The target was a ferritin-like domain-containing protein.

Target sequence: MNTQKISDRMKQSPLHQLFVEEIQDIYWAEKHLLKALPKMAEAATSTELRKAFEDHLDITQIHVERLERVFASLDEKAETKTCEALKGLIREADEIIDDTEEGTMVRDCGLILAAQKVEHYEIATYGTLRTLAAIMGHKEAQELLQATLDEEHSADVELTQVAMSFVNEEAMSER

Starting nanobody, numbered sequentially rather than by an antibody scheme: DVQLVESGGGLVQPGGSLRLSCAASESNFDIYIMAWYRQGPGEQRELVAVIFPEGSTKYADSVKGRFTISRDNAKNMVYLLMSNLRPEDTAVYYCNRHKGGPWGQGTQVTVSS

The two are predicted to dock like this:
């Protein structure tokens, strides 16, 4: 039957409050990734890596929208909380761009490293939040978080594949 | 958790048209980014078209202007309208979640004179 309403008792539970705070944290992170991904795409040397960042930007917009639906499903305001972990990871990506030469594969290696750190942070975060949603019976939130978790796993696999392509290109350069 | 069943393939002459269908058996279809892929003989599976939950689309360069992806979230359906078909479009076509999910058996499209 209709299970949309979250009780006042649930809203006051410490576990639910932790869950909401961590959703606010990843919401901040996803919104800031929308700003970081174009910069990483512009910095990328290889066409494959640039395309991977551009494609992930489109997907990240959906992740933001799903989080807004998560808030709505909980009868909570869609507010951000600064994600110190993602803030630091973005700073490290900026340092890679500052410390490498434009047009080099060394830069692309660094960008892949930075991007995979972000993906693994998101995989850990969404995995835990999806599990908490299941435990508390937040079914719509659970489904939304699972969809994003699956897409973050796929993004990580793709970055590994681009990294493997880089090694093959190095080998081919010695003709 | 979603079962996807592709249909609508067949043999068609160059320049012809086909409409592929993909039926999802489970609810919550409307939250996913959906895609069509294809795998030609001896080739790797490649992305053909993507459709986002709100209906925006993206296409591989090789099919732009000839193929149209669409969705009906109320019916849990994704479609691929293929027009002006060419022999190089010959492949098994698969529907899936973009970036994940188990593969179905696909539907064979053969473009031959």
């Amino acid at each position: 039957m209709n299970t949309q309403k979250i009780s006042d008792r649930m809203k006051q539970s410490p576990l639910h409050q932790l869950f909401v705070e961590e959703i606010q944290d990843i919401y901040w992170a996803e919104k800031h990734l929308l700003k970081a991904l174009p910069k990483m795409a512009e910095a990328a040397t290889s066409t494959e890596l640039r395309k991977a960042f551009e494609d992930h930007l489109d997907i990240t917009q959906i992740h933001v929208e799903r989080l807004e639906r998560v808030f709505a499903s909980l009868d909570e305001k869609a507010e951000t909380k600064t994600c110190e972990a993602l803030k630091g990871l973005i700073r490290e990506a900026d340092e890679i761009i500052d410390d490498t030469e434009e047009g080099t594969m060394v830069r692309d290696c660094g960008l892949i490293l930075a991007a995979q750190k972000v993906e693994h942070y998101e995989i850990a975060t969404y995995g835990t939040l999806r599990t908490l949603a299941a435990i508390m019976g937040h079914k719509e939130a659970q489904e939304l978080l699972q969809a994003t978790l699956d897409e973050e796993h796929s993004a990580d696999v793709e970055l590994t594949q681009v990294a493997m392509s880089f090694v093959n290109e190095e080998a081919m350069s010695e003709r | 958790d979603v079962q996807l069943v592709e249909s609508g393939g067949g043999l068609v002459q160059p320049g012809g048209s086909l409409r592929l269908s993909c039926a999802a058996s489970e609810s919550n279809f409307d939250i996913y980014i959906m895609a069509w892929y294809r795998q030609g003989p001896g080739e790797q599976r490649e992305l053909v078209a993507v459709i986002f939950p709100e209906g925006s689309t993206k296409y591989a360069d090789s099919v732009k202007g000839r193929f149209t992806i669409s969705r009906d979230n109320a019916k849990n359906m994704v479609y691929l309208l293929m027009s002006n078909l060419r022999p190089e479009d010959t492949a098994v076509y698969y529907c899936n979640r973009h970036k994940g999910g188990p593969w179905g058996q696909g539907t064979q499209v053969t473009v031959s004179s």

Every structure described here, and every gain, loss or lack of change, was computed rather than measured.

The first trial combined N28->F, E54->W and K99->R, one mutation in each of the nanobody's binding loops. N28 in CDR1 had rested against target E143, and E54 in CDR2 had sat near the like-charged target E65. K99 in CDR3 had touched target I59, with a salt bridge to E158 and a backbone hydrogen bond to S154. The set was predicted to be very harmful, so the starting design remained the incumbent, the best so far. No reliable bound pose emerged, and the damage could not be traced to any one mutation.

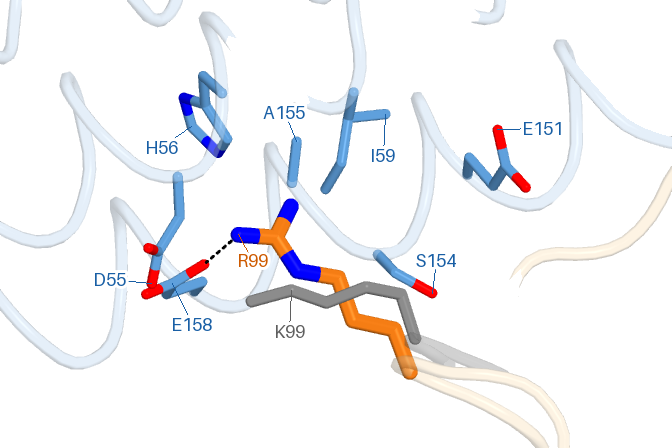
K99->R near target I59, S154 and E158, with the old side chain in gray, the new one in orange and target residues in blue. Dashes in these pictures mark polar contacts in a single prediction; the text counts only contacts that most of the models share.

Trial 2 made E54->K alone, reversing the binder's charge beside target E65. This was predicted to be harmful. The lysine only grazed E65 and formed no salt bridge. Removing a repulsion might have been expected to help, and the contacts did not explain why it hurt.

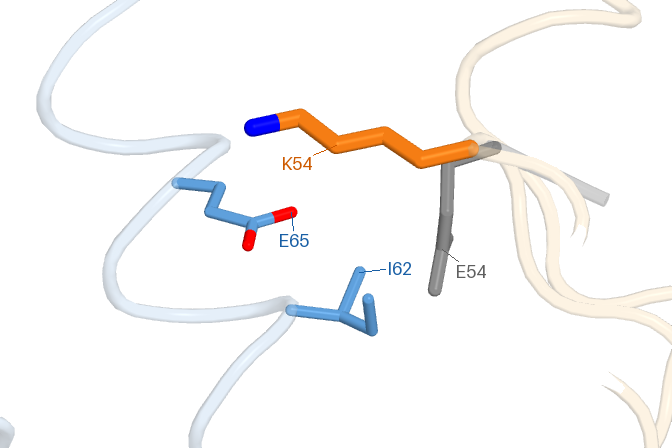
E54->K beside target I62 and E65.

In trial 3, Y32->M replaced a CDR1 tyrosine that lay against target A147. The mutation was predicted to be helpful, and the variant became the incumbent. Methionine kept the A147 contact while its neighbors resettled. Binder S27 gained a hydrogen bond to target E143, N28 reached target L144, and I31 shifted from target L144 and A147 onto R66. Binder E54 also no longer sat close to target E65. A flexible side chain may have fitted over the small alanine more easily than a rigid ring, letting the loop settle.

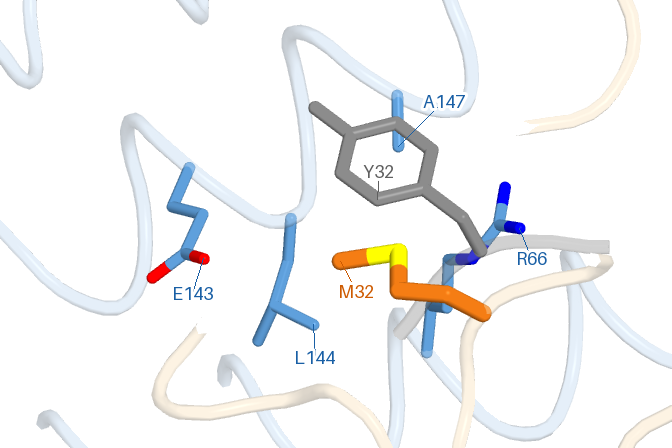
Y32->M with target R66, E143, L144 and A147.

Trial 4 tried N28->Q. In the new incumbent, this asparagine touched target E140 and L144 and hydrogen-bonded to E143. Lengthening it was predicted to be very harmful, and the variant could not be placed on the target with confidence. Glutamine carries the same amide one carbon farther out, which suggested that reach mattered here.

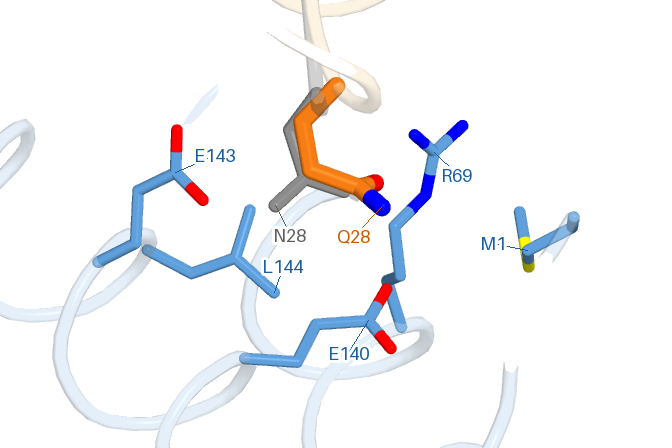
N28->Q laid onto the incumbent's pose, near target E140, E143 and L144.

Trial 5 rewrote a stretch of CDR2 with F52->V, P53->F and E54->D. F52 had covered target D58, I59 and I62, while P53 leaned on I62 and E54 just brushed it. Together the mutations were predicted to be severely harmful, leaving no dependable pose. Shrinking the phenylalanine could have uncovered the target's isoleucines, and losing the proline could have loosened the loop, but neither effect was tested separately.

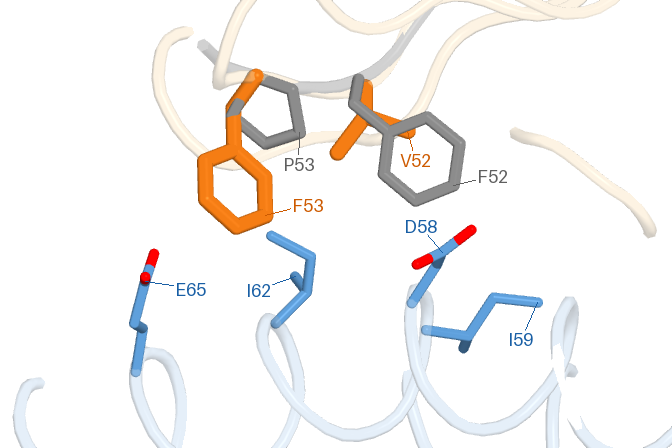
F52->V and P53->F laid onto the incumbent's pose, by target D58, I59, I62 and E65.

Trial 6 brought together M32->Y, H98->I and K99->F. M32 had rested on target A147; in CDR3, H98 had skimmed target I59 and E151, and K99 had lain against target S154. The combination was predicted to be very harmful. F99 met target I59 and S154, with a backbone hydrogen bond to the latter, and I98 only grazed E151. Y32 still touched A147, but the CDR1 contacts gained in trial 3 disappeared, and binder E54 again approached target E65. That pattern fitted an undoing of the earlier gain, although the CDR3 mutations may also have contributed.

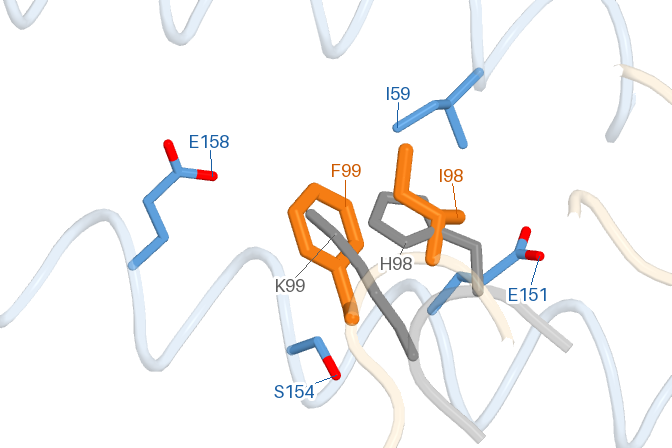
K99->F and H98->I among target I59, E151, S154 and E158.

Trial 7, N28->I, put a branched hydrocarbon in place of the asparagine that touched target E140 and L144 and bonded to E143. It was predicted to be harmless, with no clear gain, and the incumbent stayed. Isoleucine lay against target E143 and L144; elsewhere, binder K99 picked up target I59 and R97 left target A147. The hydrogen bond at position 28 thus seemed dispensable when a similarly compact side chain filled the space.

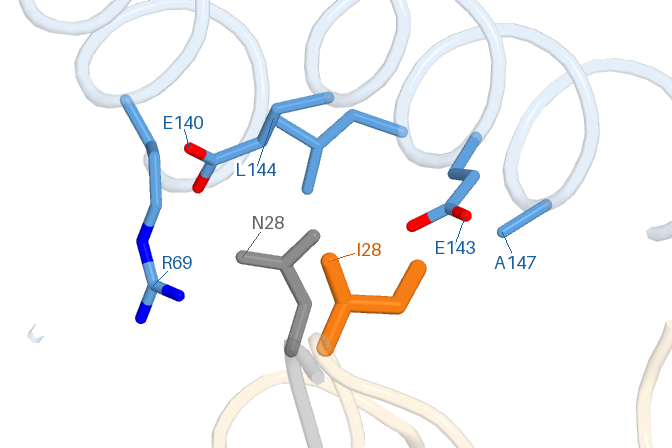
N28->I near target R69, E140, E143 and L144.

In trial 8, I33->P changed a CDR1 residue seated on target I59 and I62. Proline was predicted to be very harmful there. It retained only I62, and the losses spread: binder N28 lost its hydrogen bond to target E143, I31 its backbone bond to target R66, and F52 its contact with target D58. Proline restricts the backbone and lacks an amide hydrogen, so it probably distorted the loop while also covering less of the hydrophobic patch.

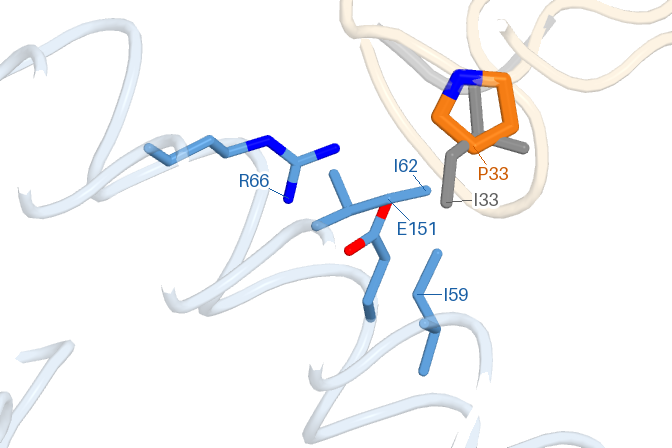
I33->P with target I59, I62 and R66.

Trial 9 made D30->T, replacing the CDR1 aspartate that formed a salt bridge with target R69. The prediction was that this would be very harmful, and no trustworthy pose was found. Neutral threonine cannot pair with arginine as a carboxylate does, so the bridge may have been an important anchor.

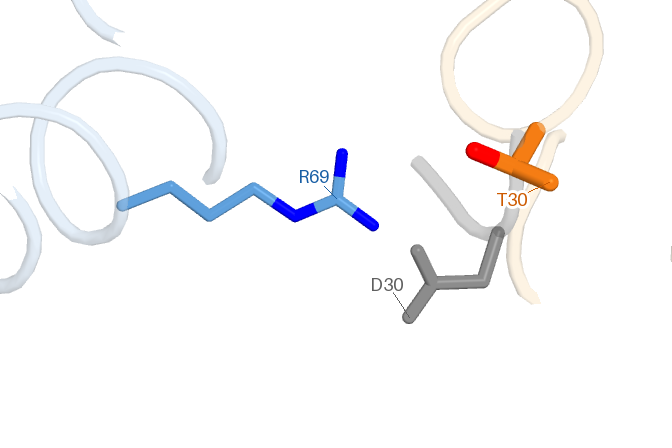
D30->T beside target R69.

Trial 10 tested K99->V in CDR3, where the incumbent's lysine rested on target S154. Valine was predicted to be helpful and was carried forward alongside M32. It nestled against target D150, E151 and S154, while binder R97 lost its contact with target A147. The lysine's original salt bridge to target E158 was already absent, so there was probably little cost in trading a long, mobile side chain for a short one that sat snugly on the helix.

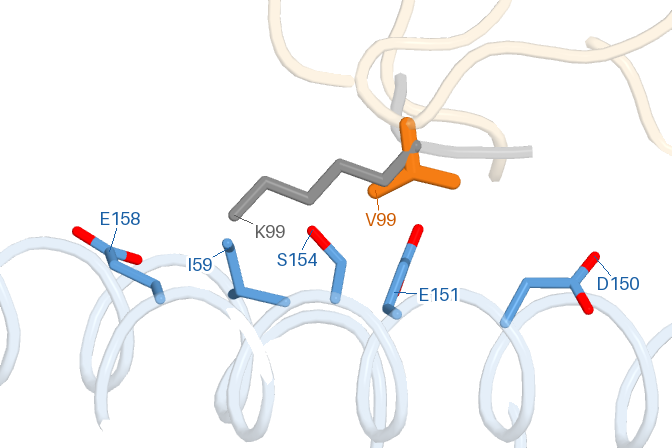
K99->V with target D150, E151, S154 and E158.

Trial 11 introduced S56->M at a CDR2 position with no steady contact to the target. This mutation was predicted to be harmful. Methionine reached target D58, but binder E54 again sat close to target E65. That repulsion may have outweighed the added contact, a reminder that touching more of the target need not improve a design.

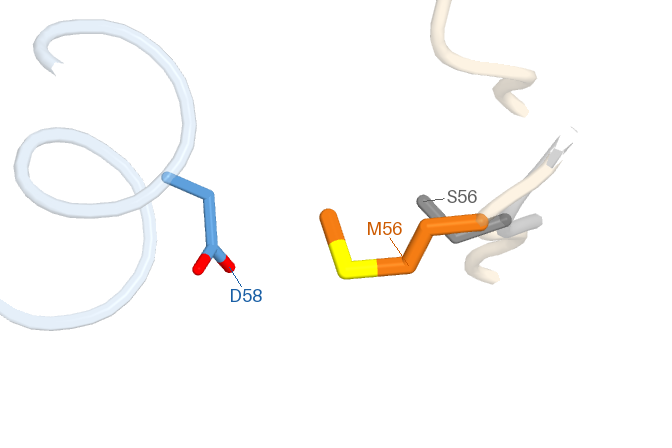
S56->M beside target D58.

Trial 12 tried N28->W. By then, the asparagine hydrogen-bonded to target R69 and E143 and touched L144. Tryptophan was predicted to be harmful. It lay against target E140 and E143 and kept a hydrogen bond to E143, but no longer engaged R69 or L144. In CDR2, binder K58 also lost its salt bridge to target D58. As with glutamine, a longer side chain seemed to fit poorly, though size did not explain why glutamine had cost more.

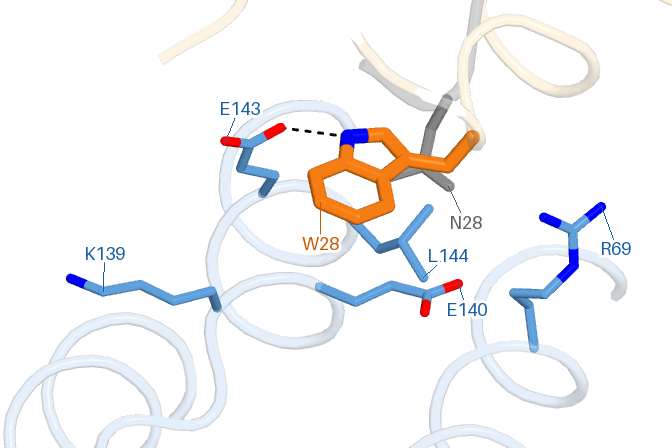
N28->W among target R69, E140, E143 and L144.

Trial 13 combined P53->S, K58->R and R97->S. P53 had rested on target I62, K58 had formed salt bridges with target D55 and D58, and R97 had paired with target D150. The trio was predicted to be severely harmful, and its placement on the target was uncertain. Serine could replace neither the proline's rigidity nor the arginine's charge, and R58 offered a positive charge with different geometry. Any of these might have mattered.

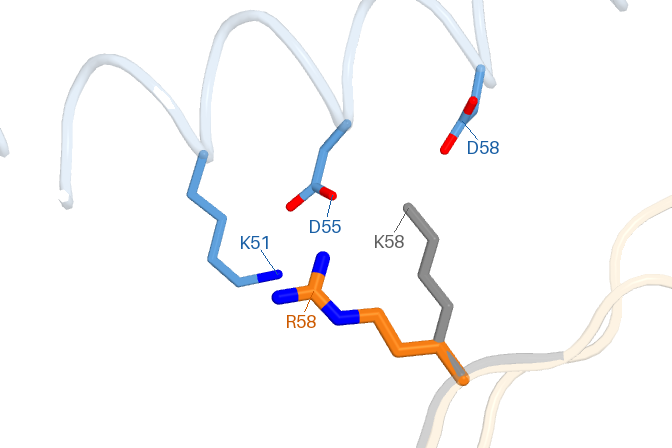
K58->R laid onto the incumbent's pose, near target K51, D55 and D58.

In trial 14, I33->L, K58->I and H98->G came together. I33 had sat on target I59 and I62, K58 had paired with target D55 and D58, and H98 had lightly brushed target I59. These mutations were predicted to be very harmful, with no credible pose to inspect. Removing the charge opposite the aspartates was one plausible cause, but leucine's different branching and glycine's flexibility could not be excluded.

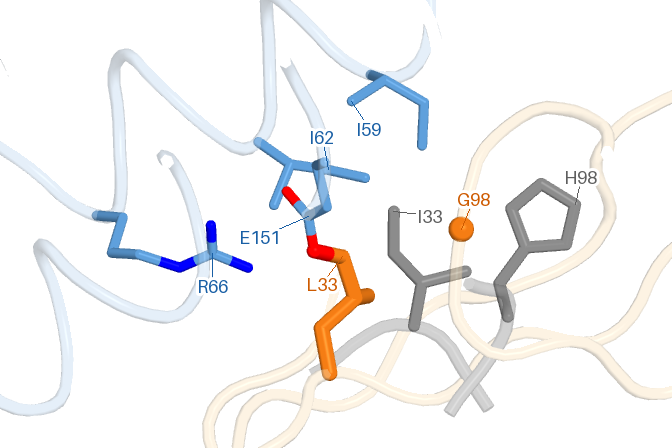
I33->L and H98->G with target I59, I62, R66 and E151.

Trial 15 joined N28->I, I31->M and S56->M. N28 had bonded to target R69 and E143 and touched L144. I31 had lain against target R66 and R69, with a backbone hydrogen bond to R66, and S56 had made no steady contact. The set was predicted to be helpful, and all three mutations entered the incumbent. M31 kept the backbone bond and stretched across target E65, R66, R69 and L144. I28 met target E143 and L144, M56 met target D58, and binder R97 took over from V99 in packing against target D150.

On their own, in earlier incumbents, N28->I had been predicted to be harmless and S56->M harmful. The longer reach of M31 along the hydrocarbon stems of charged side chains was therefore a possible explanation. However, I31->M was never tried alone, and the gain may have required the combination.

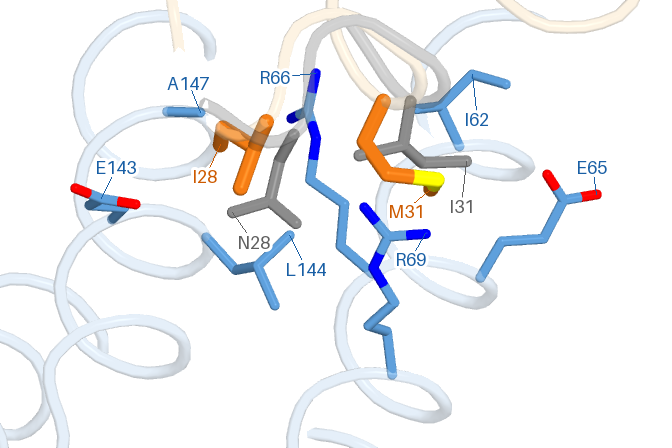
I31->M and N28->I with target E65, R66, R69, E143 and L144.

Trial 16 made V99->K, restoring lysine where valine lay against target E151 and S154. The reversal was predicted to be very harmful, and the nanobody no longer had a well-defined pose. This agreed with trial 10: despite the acidic residues nearby, the site appeared to favor compact packing over a flexible positive charge.

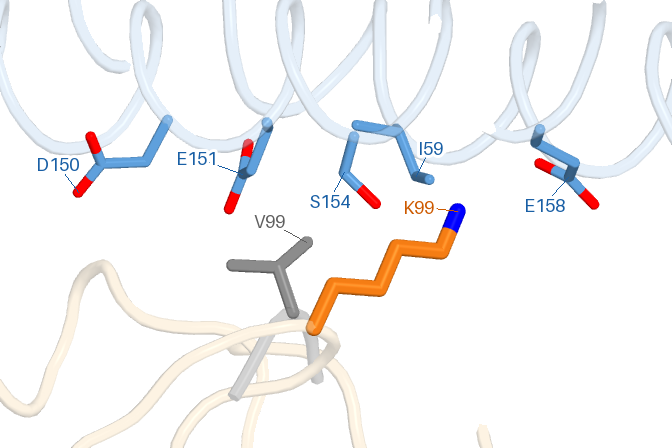
V99->K laid onto the incumbent's pose, near target D150, E151, S154 and E158.

Trial 17 combined M31->I, M32->Y and E54->A. M31 had spanned target E65, R66, R69 and L144, M32 had rested on target A147, and E54 had only grazed target I62. This set was predicted to be very harmful. I31 kept the backbone bond to R66 but packed only against L144, Y32 stayed on A147, and A54 made no lasting contact. Binder S27 lost its bond to target E143, I28 left target L144, and packing against target D150 passed from R97 back to V99. The S27 bond had also vanished when tyrosine returned in trial 6, suggesting a similar disturbance of CDR1, although the three mutations were not separated.

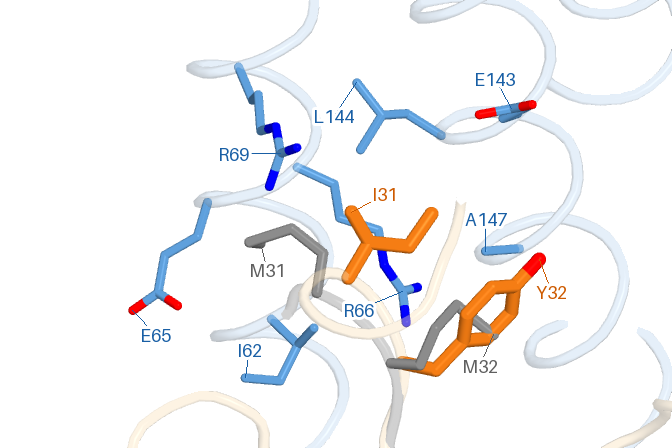
M31->I and M32->Y with target E65, R66, R69, L144 and A147.

The best design overall was the one from trial 15, which carried N28->I, I31->M, Y32->M, S56->M and K99->V. Together these were predicted to be very helpful relative to the start, and the interface was modelled with confidence.

Final nanobody: DVQLVESGGGLVQPGGSLRLSCAASESIFDMMIMAWYRQGPGEQRELVAVIFPEGMTKYADSVKGRFTISRDNAKNMVYLLMSNLRPEDTAVYYCNRHVGGPWGQGTQVTVSS

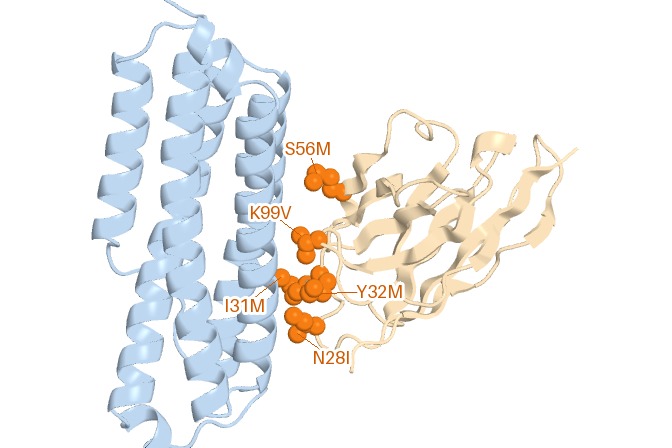
The whole final complex, with the target in pale blue, the binder in pale orange and side chains that differ from the start as orange spheres.

Overall, the predictions favored a binder that laid nonpolar side chains along the target's helices and flanked them with matched charges. Binder I33, F52 and P53 covered the hydrophobic patch at target I59 and I62. Salt bridges joined binder D30 to target R69, K58 to target D55 and D58, and R97 to target D150. Of these binder positions, only 30 and 33 were changed alone, so the case for an acid at 30 and against proline at 33 was the most direct.

In CDR1, the predictions favored flexible methionine over tyrosine at 32, opposite target A147, accompanied by a hydrogen bond from S27 to target E143. They accepted a compact asparagine or isoleucine at 28 and, as part of a combination, favored methionine at 31 with its backbone bonded to target R66. In CDR3, they preferred valine to lysine at 99, against target E151 and S154. The changes to avoid, on the same computed evidence, were longer or bulkier side chains at 28, lysine at 54, methionine at 56 on its own, and mutations that removed the salt bridges or uncovered the target's isoleucines.